# Reading a minibinder interface on an FCD domain protein

Our target was an FCD domain-containing protein from Alphaproteobacteria. The site was a largely helical surface, including the very beginning of the chain, where hydrophobic side chains lay among polar and charged ones.

Here is the target sequence: MAVERAATELAAPRLNGNHLRTIRHHASERTIAAREGDIDRYLRANFDFKFAIYRHCGNGHLLFLIETLWLQAGPFLRKLVEDTKMTASEVLDVDSHEIAVAALEAKNAQKAREAIASDIRDAANYLLSHAKFRKPS

And here is the 65-residue minibinder we started from: PSFRAEAARILRLLRRAIRRLRRALSSDPNPAGSAEYRYILEALEEDLKDFRRFYHALYDYEERR

Co-folded model of the target and the binder:
């Protein structure tokens, strides 16, 4: 979501070494979970990665808005992954998060912002490409 | 709930957030405080556009069945 990219850009100058270590840890956990096909661990690590960044955006209204949207989008995304049986490559958009962490470590707020994946856009593209979206639901 | 129902709920949340933020910026257009909120509004408007496309993709997919 673009609001998540906005929060990432705002958070970038506010992150310290401890924050970056936490963010790096969650990115690594997400990669491991994806390789093991552990969807629950993947979705948890994805959430933890994102909010380890957003909590430092410095705008409580933006953070609350993103949290509210994730309460709606999180269960939806999980159902999409389960019902479509997305391949490892489609679940493993892990390079975007590794790129984002590296950009944050390099203090490149714009590159970090651009690297944050749009889960909703990716889901829409998948549906349009794979006409079988509803077939195990 | 269906994927379309969940997507429609997210659309309503985005529309409400945009309306509230536009109204706040119109009522108190203080430039020093408003630049960050104008950035957030632009991001919300982009998300609304993206999510409308997603909603229509779900709708079209289910209609072609």
């Amino acid at each position: 979501m673009a609001v998540e990219r906005a929060a990432t850009e705002l958070a970038a100058p506010r992150l310290n070494g401890n924050h970056l270590r936490t963010i790096r840890h969650h990115a690594s956990e997400r990669t491991i979970a994806a390789r093991e096909g552990d969807i629950d661990r993947y979705l948890r690590a994805n959430f933890d990665f994102k909010f380890a960044i957003y909590r430092h955006c410095g705008n409580g209204h933006l953070l609350f808005l993103i949290e509210t949207l994730w309460l709606q989008a999180g269960p939806f995304l999980r159902k999409l992954v389960e019902d479509t049986k997305m391949t490892a490559s489609e679940v493993l958009d892990v390079d975007s998060h590794e790129i984002a962490v590296a950009a944050l470590e390099a203090k490149n707020a714009q590159k970090a912002r651009e690297a944050i994946a749009s889960d909703i856009r990716d889901a829409a593209n998948y549906l349009l490409s794979h006409a079988k979206f509803r077939k195990p639901s | 709930p269906s994927f379309r129902a969940e997507a429609a709920r997210i659309l309503r949340l985005l529309r409400r957030a945009i309306r509230r933020l536009r109204r706040a910026l119109s009522s108190d257009p203080n430039p020093a405080g408003s630049a960050e909120y104008r950035y957030i509004l632009e991001a919300l408007e982009e998300d609304l556009k993206d999510f409308r496309r997603f909603y229509h993709a779900l709708y079209d997919y289910e209609e072609r069945r």

The binder met the site with two helices. Its first lay along the target's T68, L69, Q72 and F76, while its second reached from the target's N59 and H61, past the start of the chain, to L128. Each trial made one or two substitutions in the working design, meaning the best binder so far, and was compared with it. All the structures and changes in binding here were computed, and none was measured.

## 1. Positions 50 and 58

We began with D to F at position 50 and L to F at position 58, which together were predicted to impair binding severely. Both sat in the binder's second helix, where D50 had formed a salt bridge with the target's R121 and L58 had rested against the target's F76 and L127. The variant could not be placed reliably on the target. It had lost a charge and gained bulk, and this trial alone could not separate those effects.

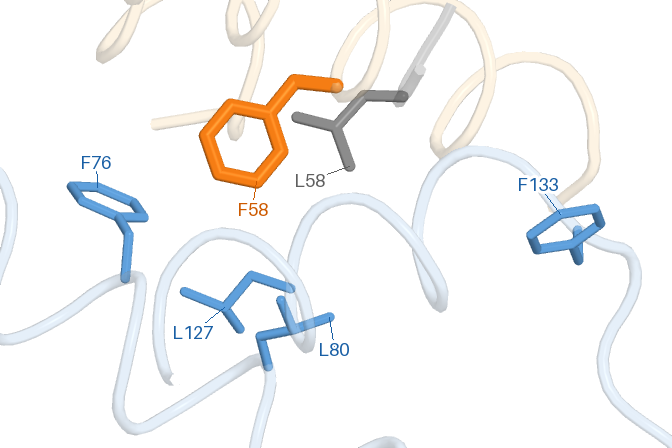
L to F at binder position 58, with the old side chain in gray, the new one in orange, and the target's F76, L80, L127 and F133 in blue. Here and below, any dashes link polar atoms that lie close in one sampled model; the text counts only contacts that most of the models share.

## 2. Position 58

Next came L to F at position 58 by itself, and again the prediction was a large loss of binding, with no dependable bound structure. So this substitution was enough to do the damage, and the worth of binder D50 remained open. Leucine and phenylalanine are both hydrophobic, which suggested a problem of shape: a rigid ring may not have fitted beside the target's F76 and L127.

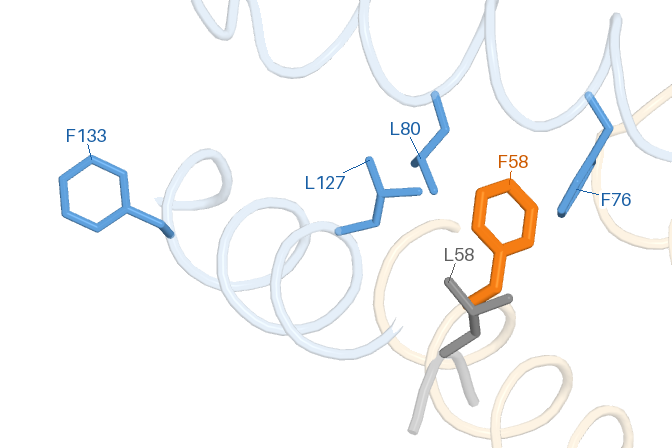
L to F at binder position 58, near the target's F76, L80, L127 and F133.

## 3. Position 13

In the first helix, L to T at position 13 was predicted to improve binding. The leucine had leaned on the target's T68, L69 and Q72. Threonine kept the contact with L69 and added a hydrogen bond to Q72, while binder A17 came to rest on the target's L65 and binder E36 stopped packing against the target's N59.

Why might a smaller residue help? Threonine carries a methyl and a hydroxyl, which plausibly suited a spot between a leucine and a glutamine. T13 went into the working design.

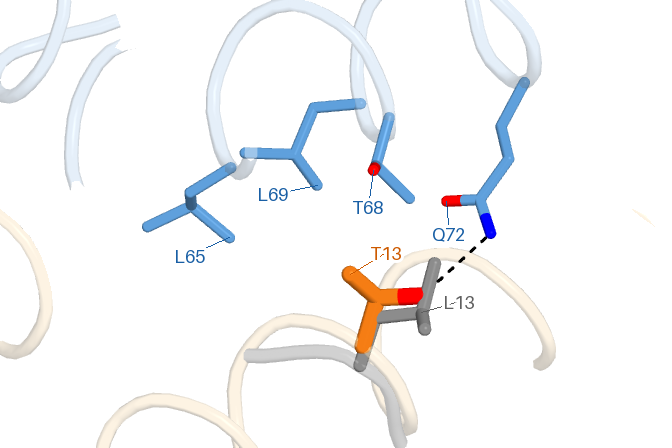
L to T at binder position 13, alongside the target's L65, T68, L69 and Q72.

## 4. Position 47

With D to P at position 47, predicted binding fell sharply. This aspartate in the binder's second helix had touched the target's M1 and A2 and hydrogen-bonded to the backbone of A2 and V3. Those residues begin a helix, where exposed backbone NH groups welcome a carboxylate as a cap. The proline variant had no trustworthy placement, presumably because proline cannot supply that cap and may also have bent the binder's own helix.

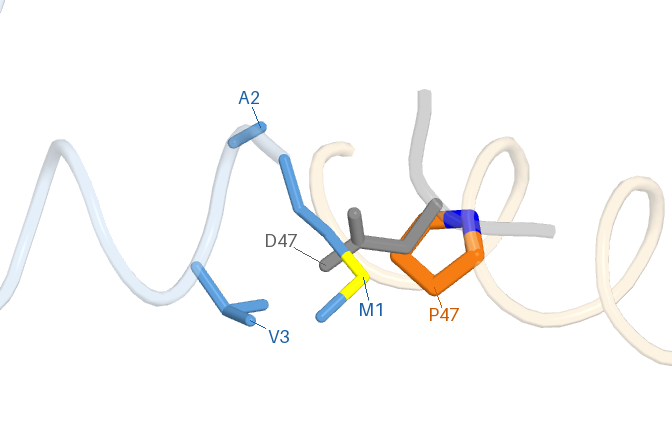
D to P at binder position 47, facing the target's M1, A2 and V3.

## 5. Position 47

D to E at position 47 was also predicted to impair binding, though less drastically. Glutamate touched the target's M1 and V3, kept the backbone hydrogen bond to A2 and formed a salt bridge with R121. But the bond to the V3 backbone disappeared, as did binder E46's salt bridge with the target's R5. The charge was unchanged, so the extra methylene had probably carried the carboxylate out of its best capping position.

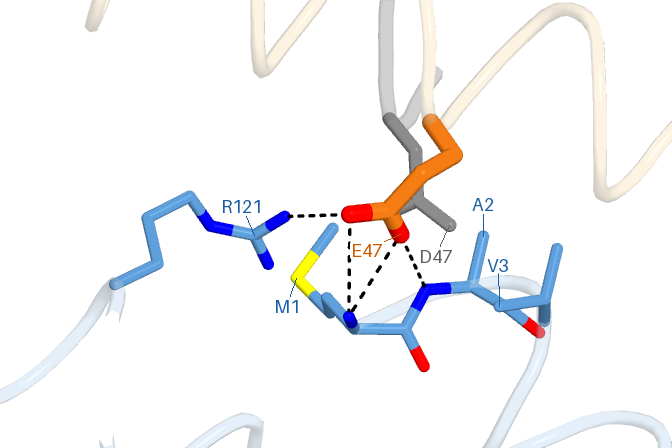
D to E at binder position 47, with the target's M1, A2, V3 and R121.

## 6. Position 46

One residue along, E to M at position 46 left predicted binding about the same. The glutamate had touched the target's A2 and made salt bridges with R5 and R121. Methionine retained only the A2 contact, and binder R9 slipped off the target's Q72. Those salt bridges apparently contributed little overall, perhaps because water competes well for surface charges. The working design kept E46.

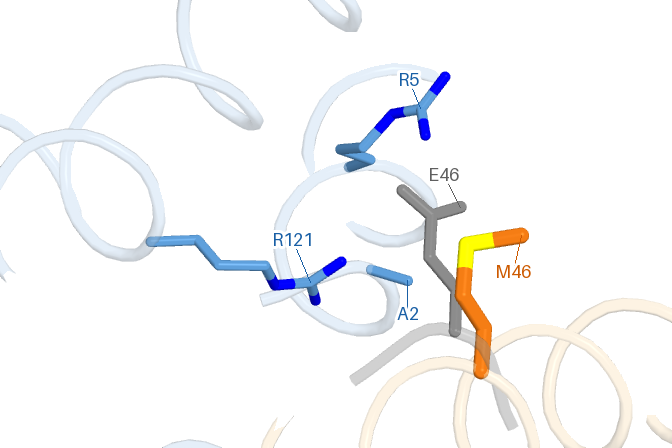
E to M at binder position 46, beside the target's A2, R5 and R121.

## 7. Position 13

Changing T to E at position 13 was predicted to impair binding. Where threonine had met the target's L69 and hydrogen-bonded to Q72, glutamate only grazed T68, L69 and Q72. Binder I10 also lost touch with the target's A73. Polarity alone was evidently insufficient, and a long, charged side chain seemed a poor match for this partly hydrophobic spot. T13 stayed.

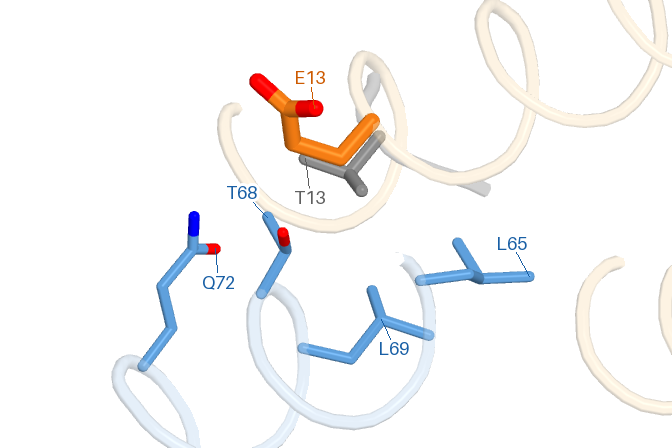
T to E at binder position 13, near the target's L65, T68, L69 and Q72.

## 8. Position 58

L to F at position 58 came up again, now in the presence of binder T13, and was predicted to impair binding heavily. The leucine had been resting against the target's F76, and with the ring in its place no credible complex emerged. The change in the first helix had apparently done nothing to accommodate phenylalanine here.

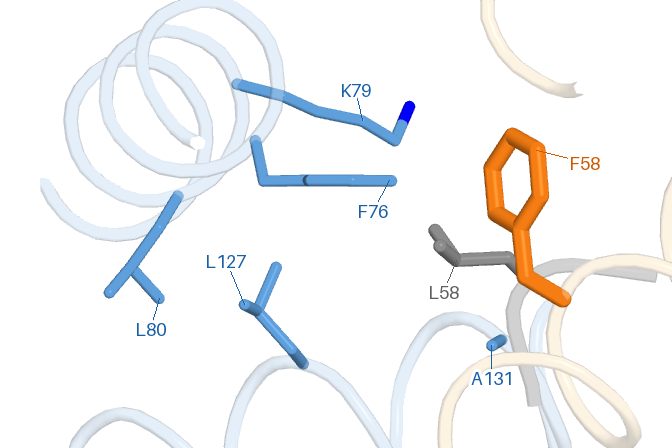
L to F at binder position 58, among the target's F76, K79, L80, L127 and A131.

## 9. Positions 47 and 57

This trial combined D to H at position 47 with A to E at position 57, and the predicted result was far weaker binding. Histidine removed the carboxylate bonded to the backbone of the target's A2 and V3. Glutamate put a charge where a small methyl group had met the target's L128. Either could have been costly, but the bound arrangement was too uncertain to inspect, and neither was tried alone.

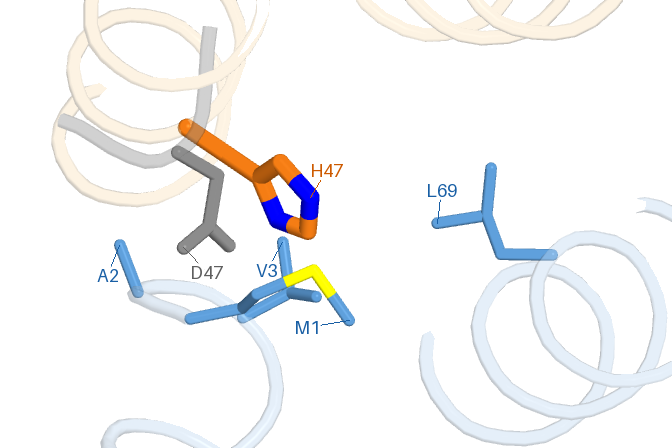
D to H at binder position 47, with the target's M1, A2, V3 and L69.

## 10. Position 57

For A to F at position 57, a severe impairment of binding was predicted. The alanine, late in the binder's second helix, had sat against the target's L128, and the variant found no convincing placement. A hydrophobic neighbor does not guarantee spare room. The likeliest reading was that the helices approached too closely here for a side chain much larger than alanine.

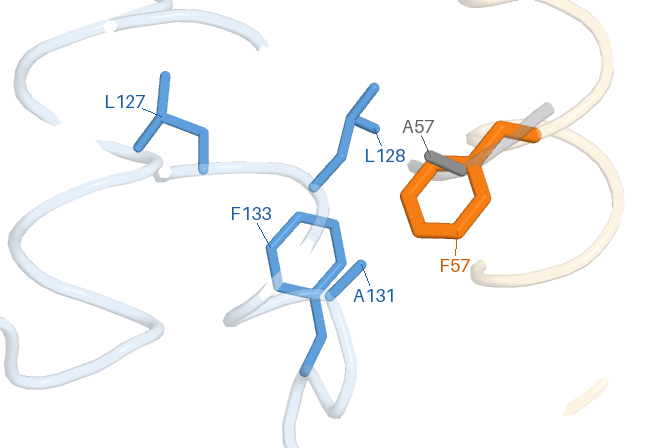
A to F at binder position 57, near the target's L127, L128, A131 and F133.

## 11. Positions 43 and 58

Together, A to I at position 43 and L to M at position 58 were predicted to impair binding greatly. Binder A43 had nestled against the target's A2 and V3, and binder L58 against F76. No reliable complex remained to show the new contacts. Isoleucine may have crowded the start of the target's helix, or methionine may have fitted less well than leucine, but we could not assign the loss to either.

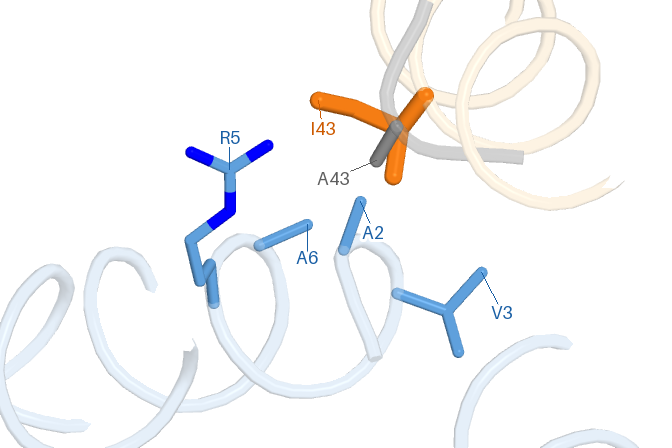
A to I at binder position 43, opposite the target's A2, V3, R5 and A6.

## 12. Position 47

D to V at position 47 brought a steep drop in predicted binding. Valine is close to aspartate in size, but its side chain cannot accept hydrogen bonds from the backbone of the target's A2 and V3. The binder's placement became uncertain, suggesting that merely filling this space was not enough.

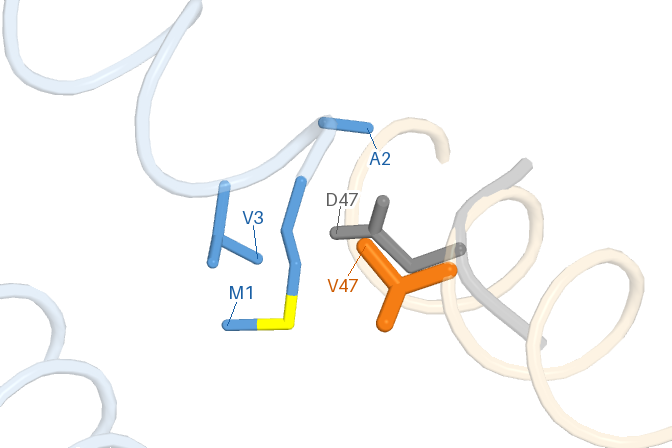
D to V at binder position 47, next to the target's M1, A2 and V3.

## 13. Position 47

Then came D to Q at position 47, which was predicted to impair binding, though not as badly as valine. Like glutamate, glutamine touched the target's M1 and V3 and bonded to the backbone of A2, but missed that of V3. Binder L58 gained contact with the target's L80, while binder E6, R9 and E46 lost interactions with the target's K79, Q72 and R5, respectively. A longer acceptor, charged or neutral, seemed to make only a partial cap.

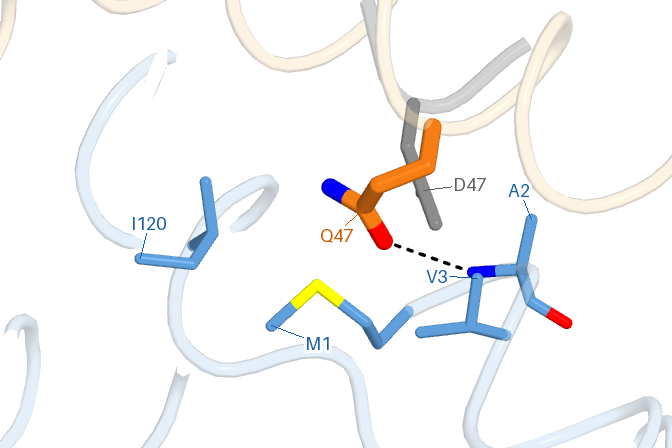
D to Q at binder position 47, with the target's M1, A2, V3 and I120.

## 14. Position 47

Predicted binding was far poorer after D to F at position 47, and the complex could not be modelled with confidence. The ring might have seemed a good partner for the target's M1 and V3, but it added bulk and offered nothing to replace aspartate's backbone hydrogen bonds. D47 remained in the working design.

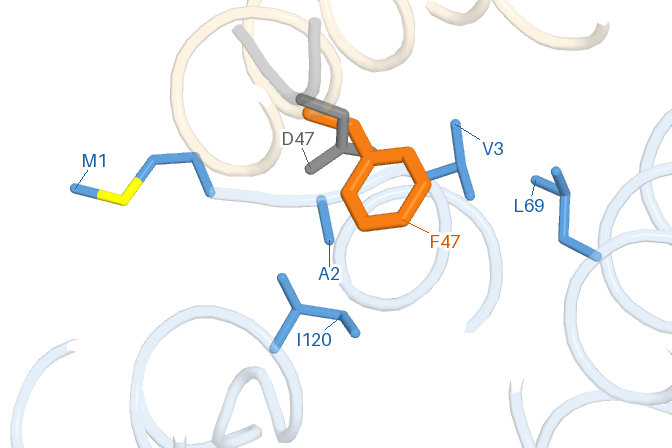
D to F at binder position 47, amid the target's M1, A2, V3, L69 and I120.

## 15. Position 6

Back in the first helix, E to F at position 6 was predicted to improve binding. The glutamate had lain against the target's F76 and formed a salt bridge with K79. Phenylalanine gave up that bridge and kept the F76 contact, where one aromatic ring plausibly suited another.

The surroundings shifted too. Binder F3, T13 and L14 gained contacts with the target's L127, T68 and M1, respectively, while binder F3 left the target's D83 and binder I10 left Q72 and A73. The benefit may therefore have involved the whole helix settling differently. F6 was carried forward.

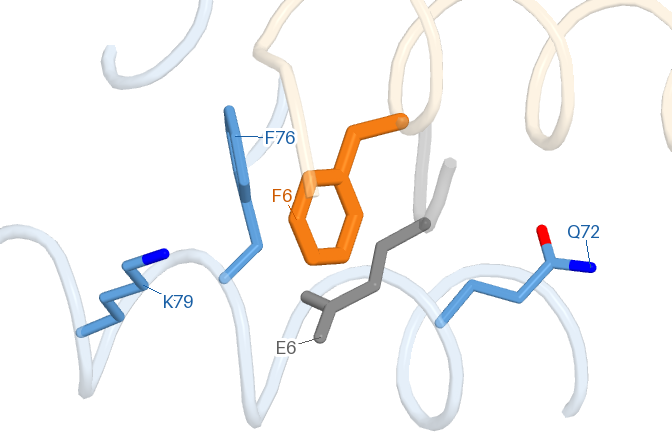
E to F at binder position 6, beside the target's Q72, F76 and K79.

## 16. Positions 3 and 44

Pairing F to Y at position 3 with L to A at position 44 was predicted to improve binding. In the first helix, tyrosine preserved phenylalanine's contacts with the target's F76 and L127, reached K79 and hydrogen-bonded to D83. In the second, alanine only brushed the target's V3 and L65, against which leucine had packed.

It was tempting to credit the new hydroxyl, but the smaller residue might also have eased crowding, and neither substitution was tested alone. Both entered the working design.

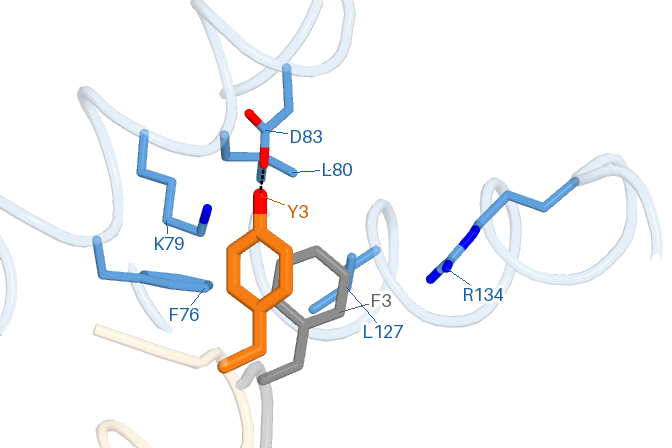
F to Y at binder position 3, with the target's F76, K79, L80, D83, L127 and R134.

## 17. Position 21

L to Q at position 21 was predicted to impair binding. The leucine, in the binder's first helix, had rested on the target's H61, which glutamine scarcely reached. Binder A24 also left H61, and binder I40 left the target's L10, although binder R65 picked up the target's P136. A nonpolar surface against the histidine ring seemed to help hold this end of the interface together, and L21 was retained.

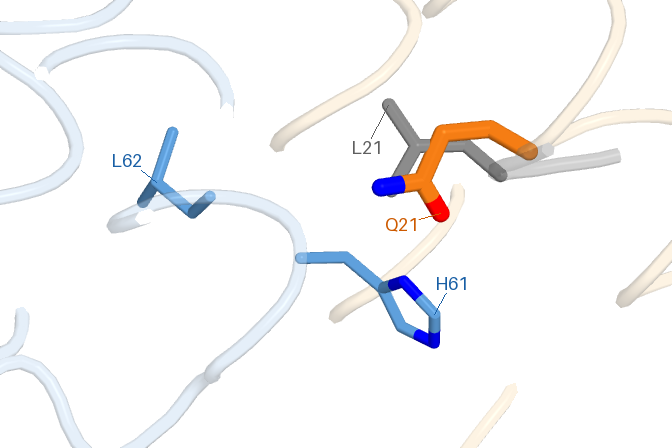
L to Q at binder position 21, near the target's H61 and L62.

## The final design and what the target wants

The best design came from trial 16 and carried Y3, F6, T13 and A44. It had a confidently modelled interface and was predicted to bind far better than the starting binder.

Here is its sequence: PSYRAFAARILRTLRRAIRRLRRALSSDPNPAGSAEYRYILEAAEEDLKDFRRFYHALYDYEERR

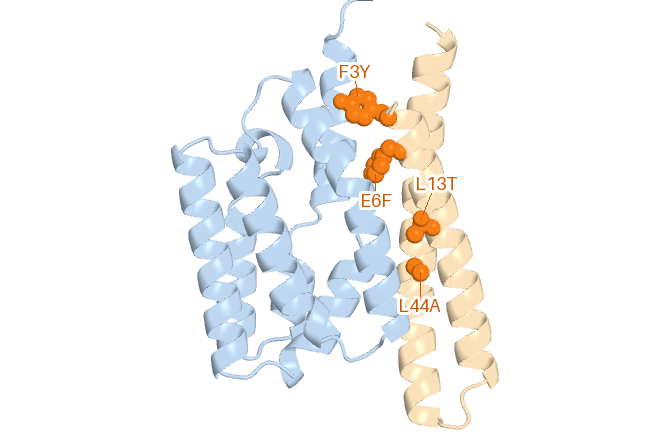
The final complex, with the target in pale blue, the binder in pale orange and the side chains that differ from the start as orange spheres.

So what did this target want? In the binder's second helix, the predictions favored aspartate at position 47, capping the backbone of the target's A2 and V3 at the start of the chain as modelled. Longer polar residues fared worse there, and proline or hydrophobic ones far worse. They also favored alanine at binder position 57 and leucine at 58, both finally against the target's L128, with phenylalanine to be avoided at either. The charge at binder position 46 appeared dispensable, while the preferences at 43 and 50 remained unresolved.

In the first helix, the predictions favored phenylalanine at position 6 against the target's F76, and a compact threonine at 13, touching the target's L69 and hydrogen-bonding to Q72, in preference to leucine or glutamate. They favored leucine over glutamine at 21, beside the target's H61. Tyrosine at binder position 3, reaching the target's D83, was supported in combination with alanine at binder position 44.